Computed substitution series for a three-helix minibinder against a MarR family transcriptional regulator

Target, a MarR family EPS-associated transcriptional regulator from Fibrobacterota (possibly one domain of the full protein): MFEYKLIKEIERNPSHTQRSLARKLDVSLGKVNYMLAGLVEKGLIRARKLKNQPGNVRWQYILTPEGMHEKVRITRRYLRQRIVEFNALQREIESLEREIMQQKQHDDGKS
Starting binder, a 70-residue minibinder: MSRRERRRRKRIIRRKVRRAMRRIMRRVGKKKLTENELFLVYSAVQLGVVEEDEELLDEALDEVAEEIQQ

Structure prediction before any mutation:
Amino acid sequence: MFEYKLIKEIERNPSHTQRSLARKLDVSLGKVNYMLAGLVEKGLIRARKLKNQPGNVRWQYILTPEGMHEKVRITRRYLRQRIVEFNALQREIESLEREIMQQKQHDDGKS
Amino acid sequence: MSRRERRRRKRIIRRKVRRAMRRIMRRVGKKKLTENELFLVYSAVQLGVVEEDEELLDEALDEVAEEIQQ
Repeated sequence: MFEYKLIKEIERNPSHTQRSLARKLDVSLGKVNYMLAGLVEKGLIRARKLKNQPGNVRWQYILTPEGMHEKVRITRRYLRQRIVEFNALQREIESLEREIMQQKQHDDGKS
Repeated sequence: MSRRERRRRKRIIRRKVRRAMRRIMRRVGKKKLTENELFLVYSAVQLGVVEEDEELLDEALDEVAEEIQQ
């Protein structure tokens, strides 16, 4: 979930160019820009402009109290997604195990 | 790219940035921007003005933003 990874990276290193953030998260500049603008518009983060960097506009991103509450929700959604993925993998493993067991039953003459 | 060519391209980009930024600020309707509002203006201009030289665009953004807010 991209929102989780974005917020985690902002907390870890709040000082980025949008391009460095896009590279770190392996997404387009436009997606990073869109997501950050949305978070600012929703009041979930603040942006503070860092002092002059030659040819390098940089912002400090700060979670607001509302952003901290939203982070809890985003983390829970990410965890649920990971649990769903784990359960799906487990079912796939169980299906493969049944295939092997059925093959063994045929080979042992149990039919 | 030479220093002279860079200065020429920067002049062109500044003109584009200034037009875009003034249009956006009319929609905002405020004389004085908070930092959040400034971020949103920067974002909108960065998405709307096509320029390969990212450093040049960023320089133009800072210069034009300073002009407009004085």

Proteins of the MarR family typically bind DNA through a winged helix-turn-helix fold. The site studied here combined target helices (Gln18, Arg19, Arg23, Leu29, Asn33, Leu36, Ala37, Val40, Glu41) with neighboring strands and loops (Arg46 to Lys49, Lys51, Gly55, Val57, Trp59, Tyr61). It therefore offered a nonpolar patch bordered by many basic side chains. The structures and the outcomes below were all calculated; none was measured.

In the starting model, helix 2 of the binder supplied most of the contacts. Phe39 sat among target Leu36, Val40, Ala47, Trp59 and Tyr61, and Leu40 lay beside Ala37, Val40 and Glu41. Helix 3 contributed acidic residues, including Glu54 opposite target Arg19 and Asp62 opposite target Lys49. Each variant was compared with the current lead, which at first was the starting design.

The first variant combined E35L, E54K and E55P, and was predicted to be deleterious. In the lead, binder Glu35 contacted target Arg48 and its side chain hydrogen-bonded to the backbone of Lys49, while Glu54 formed a salt bridge with Arg19. Leu35 kept only a contact with Lys49, and Lys54 had no steady partner. Loss of acidic groups facing a basic surface probably contributed, though the three effects cannot be separated. The starting design remained the lead.

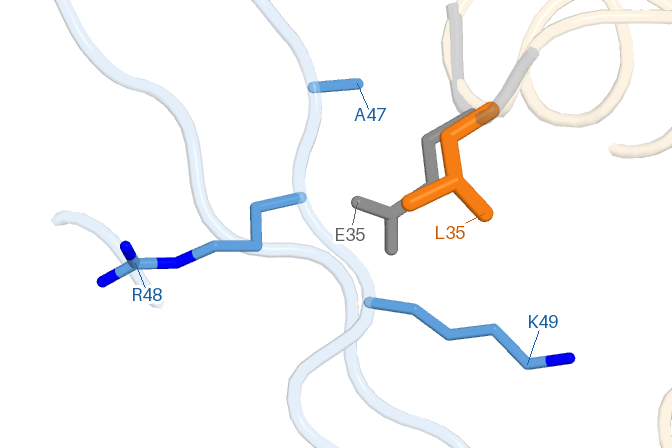
Close-up of E35L, with the old side chain in gray, the new one in orange and target residues Ala47, Arg48 and Lys49 in blue. Only one of the repeated predictions is pictured each time, with dashes for its possible hydrogen bonds; the discussion ignores those that don't recur across predictions.

The next variant carried A65S, near the end of helix 3, and was predicted to be beneficial. Neither Ala65 nor Ser65 steadily touched the target. Elsewhere, binder Arg27 gained a salt bridge with target Glu41 and Gln46 a hydrogen bond with Gln18, while Leu38 and Tyr42 lost some contacts. How a remote substitution would cause this is not evident from the model. A65S was carried forward.

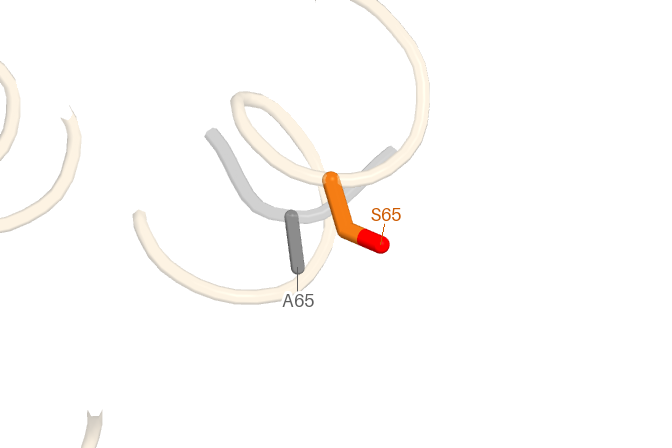
Close-up of A65S, with the old binder laid onto the new pose and no target residue close enough to be drawn.

L40K, in the middle of helix 2, was predicted to be strongly deleterious. Leu40 had rested against target Ala37, Val40 and Glu41. Lys40 formed a salt bridge with Glu41, but the nonpolar contacts disappeared, as did the salt bridge from binder Arg27 to the same glutamate. The new charge pair apparently did not repay the lost nonpolar packing. The lead was unchanged.

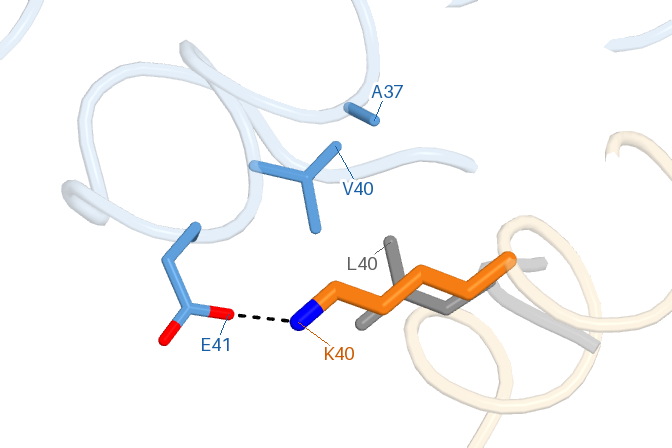
Close-up of L40K with target residues Ala37, Val40 and Glu41.

A triple variant, F39Y with S43M and E54D, was predicted to be strongly deleterious. The lead had Phe39 in its nonpolar pocket, Ser43 hydrogen-bonded to target Gln18 and, through its backbone, to Asn33, and Glu54 paired with Arg19. The model no longer placed the variant reliably, so its new contacts cannot be read. A hydroxyl group added among nonpolar side chains may have been unfavorable, but no single substitution can be blamed. The lead stood.

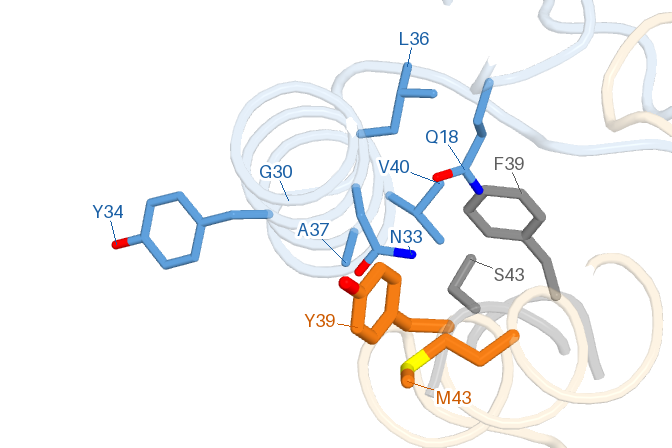
Close-up of F39Y and S43M, with the variant laid onto the earlier design's pose and target residues including Gln18, Asn33, Leu36 and Val40.

E35Y, tested alone, was predicted to be deleterious. Tyr35 still lay against target Lys49, but the contact with Arg48 and the side-chain hydrogen bond to the Lys49 backbone were gone. Replacing an acidic group with a neutral aromatic one beside two basic residues is a plausible cause. The lead was retained.

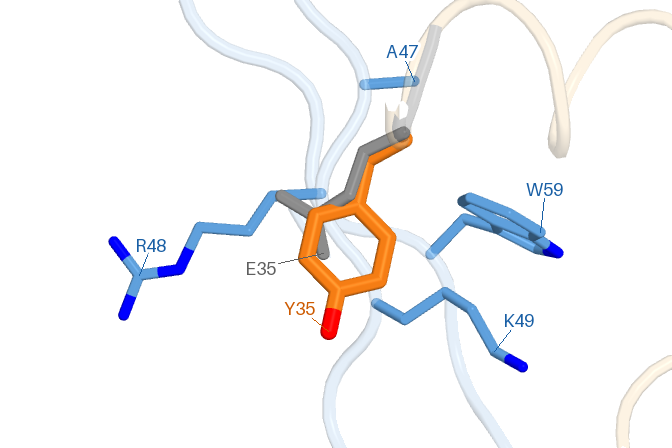
Close-up of E35Y with target residues Ala47, Arg48, Lys49 and Trp59.

L47F, in the loop after helix 2, was predicted to be strongly deleterious. Leu47 had touched target Leu29 and Asn33, whereas Phe47 touched Gly30 instead. Binder Leu61, on helix 3, also lost its contact with target Trp59. The larger ring was probably too bulky for this spot. The lead did not change.

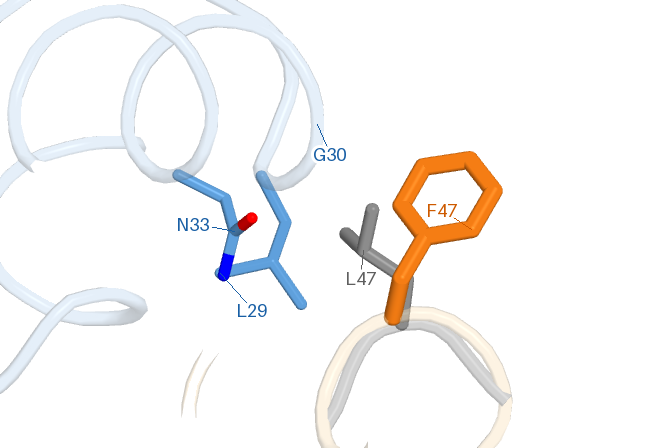
Close-up of L47F with target residues Leu29, Gly30 and Asn33.

D58H, on helix 3, was predicted to be beneficial. Asp58 had formed a salt bridge with target Lys49 and touched Val57. His58 gave up that salt bridge, but its side chain hydrogen-bonded to the Val57 backbone and it contacted both Val57 and Trp59. Binder Asp62 additionally paired with Lys51. An aromatic ring beside tryptophan may suit this position better than a carboxylate. D58H joined A65S in the lead.

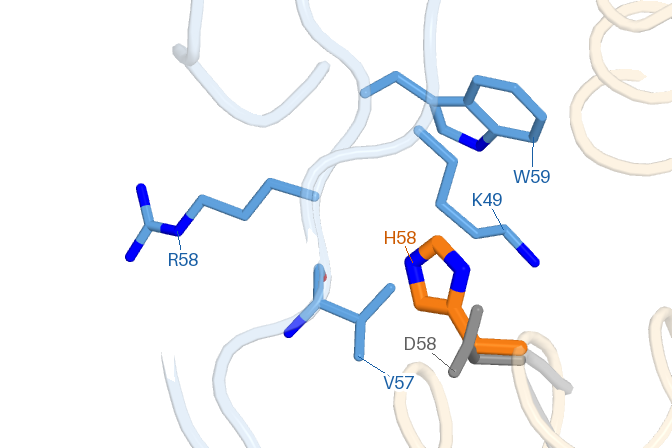
Close-up of D58H with target residues Lys49, Val57, Arg58 and Trp59.

I68L, close to the end of helix 3, was predicted to be neutral. Neither side chain had a steady contact with the target, and the exchange swapped one nonpolar residue for another of the same size, which fits the lack of effect. The lead was kept as it was.

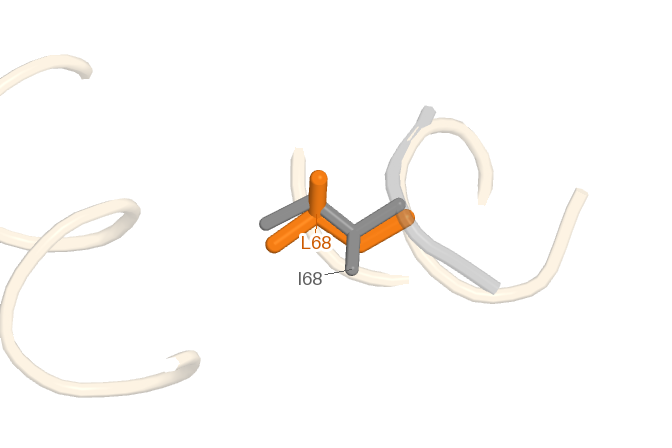
Close-up of I68L, where no target residue is close enough to be drawn.

The combination of Y42H, E54R and H58T was predicted to be strongly deleterious. His42 kept contact with target Trp59 and gained a hydrogen bond to it. Arg54, however, replaced the salt bridge to Arg19 with a contact to Leu29, and Thr58 lost both the Trp59 contact and the hydrogen bond to the Val57 backbone. Placing a positive charge near Arg19 probably hurt, although the shares of the three substitutions are unknown. The lead stayed in place.

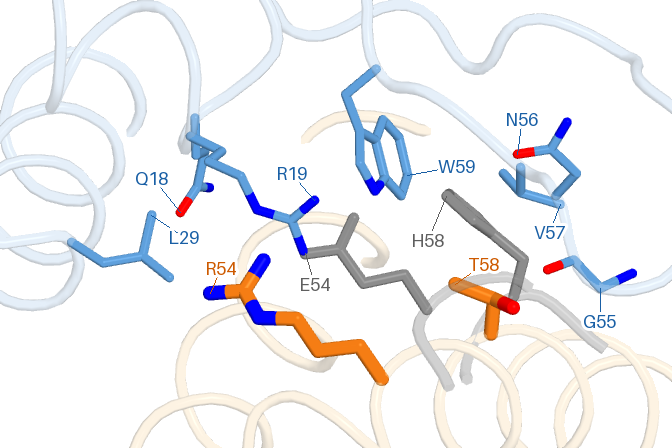
Close-up of H58T and E54R with target residues including Arg19, Leu29, Val57 and Trp59.

Q46L, V50G and I68L, made together, were predicted to be beneficial. Gln46, at the end of helix 2, had both touched and hydrogen-bonded to target Gln18; Leu46 kept only the packing. Residue 50, in the loop, was at most marginally in contact with Arg19 before and after. I68L had been neutral alone on this same lead, so the gain more likely came from Q46L, V50G or both, but the contacts do not settle which. All three were carried forward.

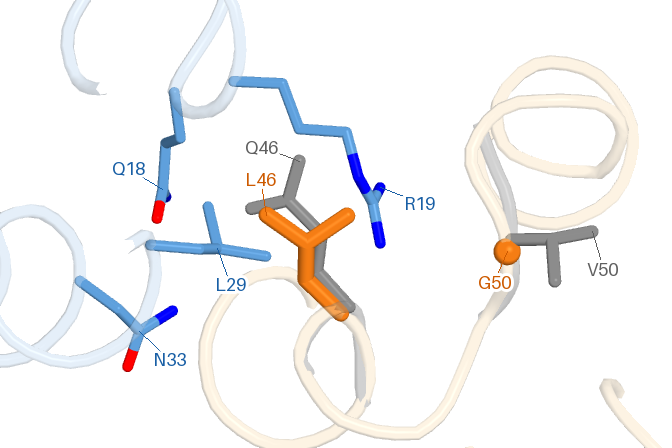
Close-up of Q46L and V50G with target residues Gln18, Arg19, Leu29 and Asn33.

E35R, E51Y and E55D formed the next variant, predicted to be strongly deleterious. In the lead, Glu35 bonded to the Lys49 backbone, Glu51 formed a salt bridge with target Arg23, and Glu55 touched Gly55. The variant's placement was too uncertain to give new contacts. Arg35 would bring positive charge towards Arg48 and Lys49, a likely but unisolated problem. The lead was not replaced.

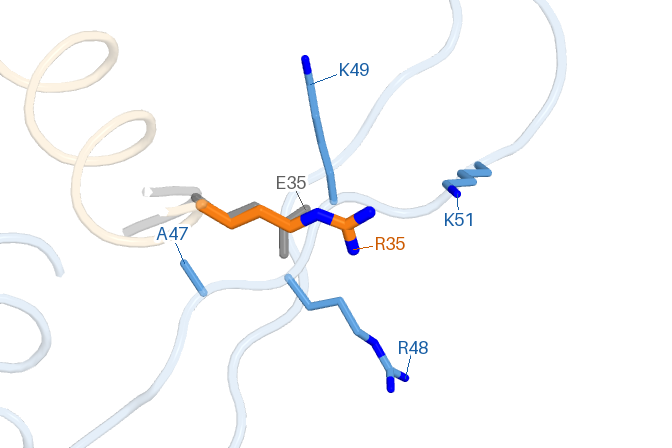
Close-up of E35R with target residues Ala47, Arg48, Lys49 and Lys51.

N36V, L40Q and L61A together were predicted to be deleterious. Val36 kept its contact with target Val40 but lost the side-chain hydrogen bond to the Ala47 backbone; Gln40 and Ala61 had no steady contacts, where the leucines had met the Ala37–Val40 patch and Trp59. A new salt bridge from binder Glu35 to target Arg46 did not compensate. Lost nonpolar contact is the simplest explanation, shared among the substitutions. The lead remained.

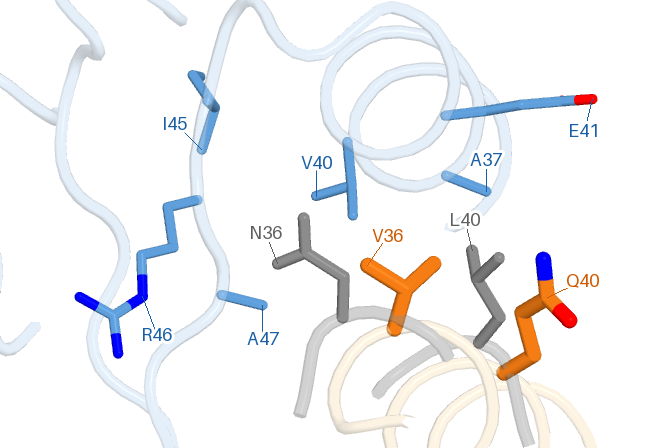
Close-up of N36V and L40Q with target residues including Ala37, Val40, Glu41, Arg46 and Ala47.

F39I, S43D and L61M were combined in a variant predicted to be strongly deleterious. They replaced the central phenylalanine, the serine bonded to target Gln18 and Asn33, and the leucine against Trp59. No trustworthy placement resulted, so the contacts cannot apportion the loss. The lead held.

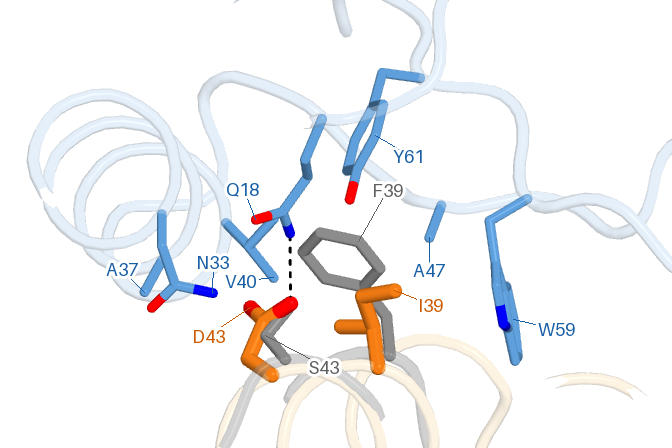
Close-up of F39I and S43D with target residues including Gln18, Asn33, Val40, Trp59 and Tyr61.

L61K, on helix 3, was predicted to be strongly deleterious. Leu61 had packed against target Trp59; Lys61 instead came close to Lys49, a like charge. The His58 hydrogen bond to the Val57 backbone and the Asp62 salt bridge to Lys51 were lost too. Charge repulsion, added to the lost nonpolar contact, probably explains the result. The lead was unaltered.

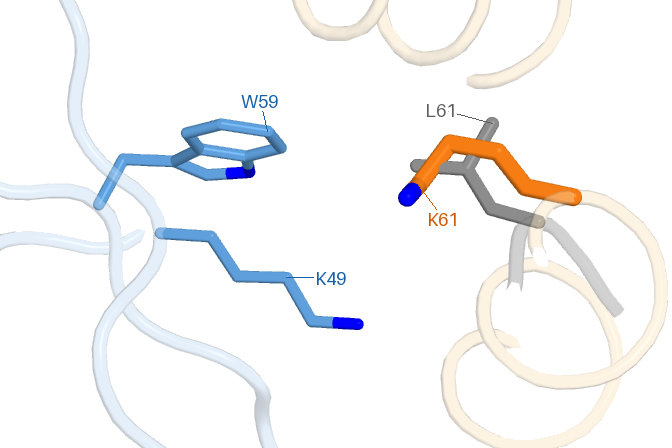
Close-up of L61K with target residues Lys49 and Trp59.

L38K, on helix 2, was predicted to be neutral. Leu38 made only a marginal contact with target Trp59, and so did Lys38. With so little interaction at stake, a change in polarity apparently mattered little. The lead was left as it stood.

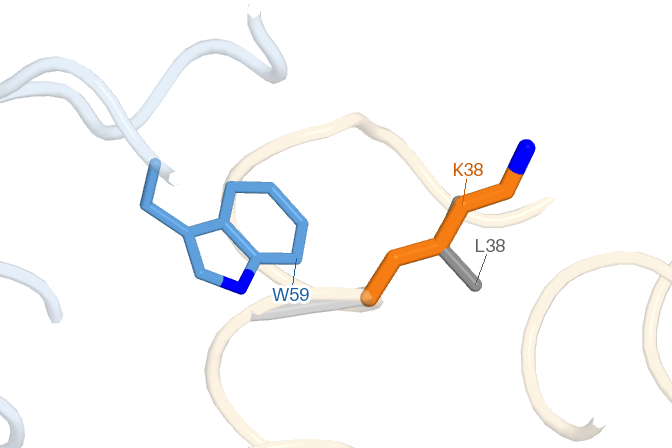
Close-up of L38K with target residue Trp59.

L46T was predicted to be deleterious. Leu46 had packed against target Gln18, whereas Thr46 only grazed Gln18, Arg19 and Asn33. The salt bridge between binder Glu51 and target Arg23 also disappeared. The smaller, more polar side chain probably filled this spot less well. The lead persisted.

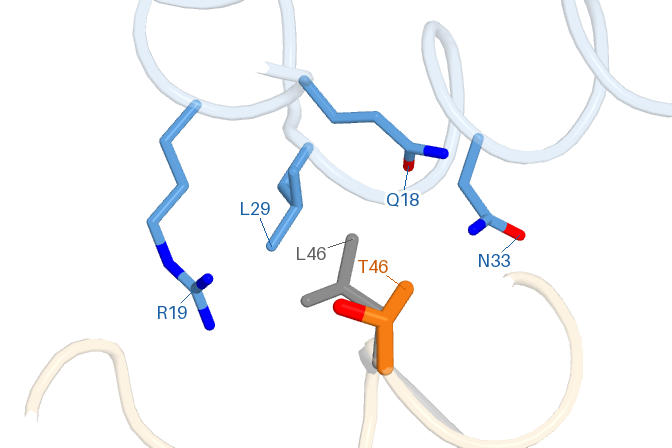
Close-up of L46T with target residues Gln18, Arg19, Leu29 and Asn33.

R27K, L46V and L61I together were predicted to be deleterious. Lys27 kept its positive charge but lost the salt bridge to target Glu41, Val46 lost firm packing on Gln18, and Ile61 no longer packed on Trp59. Each replacement was conservative, yet each contact weakened; their individual costs were not resolved. The lead was again retained.

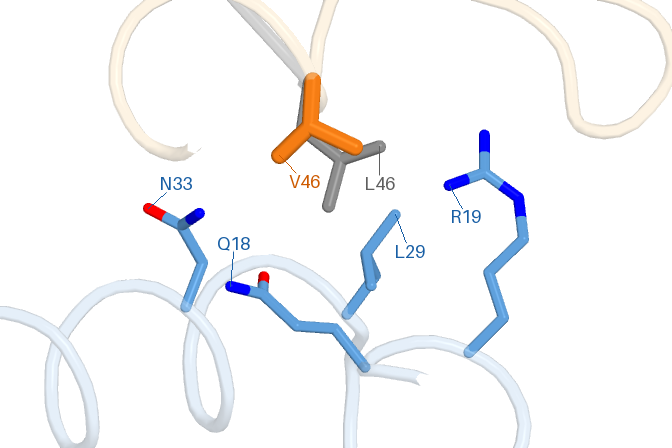
Close-up of L46V with target residues Gln18, Arg19, Leu29 and Asn33.

F39I, now tested alone, was predicted to be strongly deleterious. Ile39 still touched target Val40, Ala47 and Trp59 but lost Leu36 and Tyr61. The smaller, non-aromatic side chain probably filled the pocket incompletely. This single substitution was therefore sufficient for a large predicted loss, and the lead was not changed.

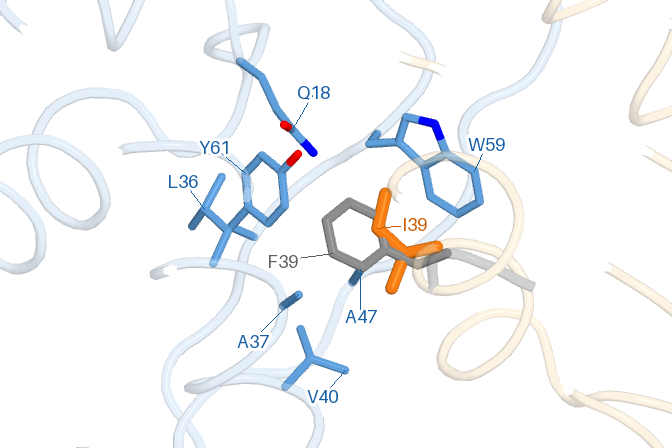
Close-up of F39I with target residues including Leu36, Val40, Ala47, Trp59 and Tyr61.

The overall best design was thus the lead carrying Q46L, V50G, D58H, A65S and I68L, predicted to be far better than the starting design, with a confidently modelled interface.

Final binder: MSRRERRRRKRIIRRKVRRAMRRIMRRVGKKKLTENELFLVYSAVLLGVGEEDEELLHEALDEVSEELQQ

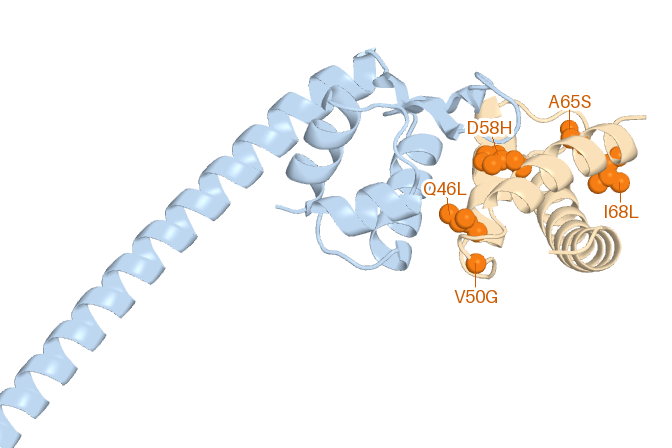
The whole final complex, with the target in pale blue, the binder in pale orange and the side chains that differ from the start as orange spheres.

Taken together, the predictions favor a binder with a nonpolar core and an acidic rim. At the core, position 39 called for phenylalanine: isoleucine alone was costly, and tyrosine failed in combination. Position 40 favored leucine against target Ala37 and Val40; lysine failed alone and glutamine in a group. Leucine also appeared best at 47, where phenylalanine was costly, and at 61 beside Trp59, where lysine failed alone and alanine, methionine and isoleucine failed only within combinations. Leucine at 46 belonged to a beneficial group, and threonine there was worse.

Around the core, glutamate at 35 suited Arg48 and the Lys49 backbone, since leucine, tyrosine and arginine all accompanied losses, though only tyrosine was tested alone. Glu51, Glu54 and Asp62 matched target Arg19, Arg23, Lys49 and Lys51; replacements at 51 and 54 were never isolated, and 62 was never changed. Histidine at 58 was favored over aspartate beside Val57 and Trp59. Positions 38 and 68 tolerated the single changes tried, and serine at 65 helped for reasons the contacts do not show. The predictions advise against adding positive charge near the target's basic residues, placing polar groups in the nonpolar patch, or trimming the side chains that fill it.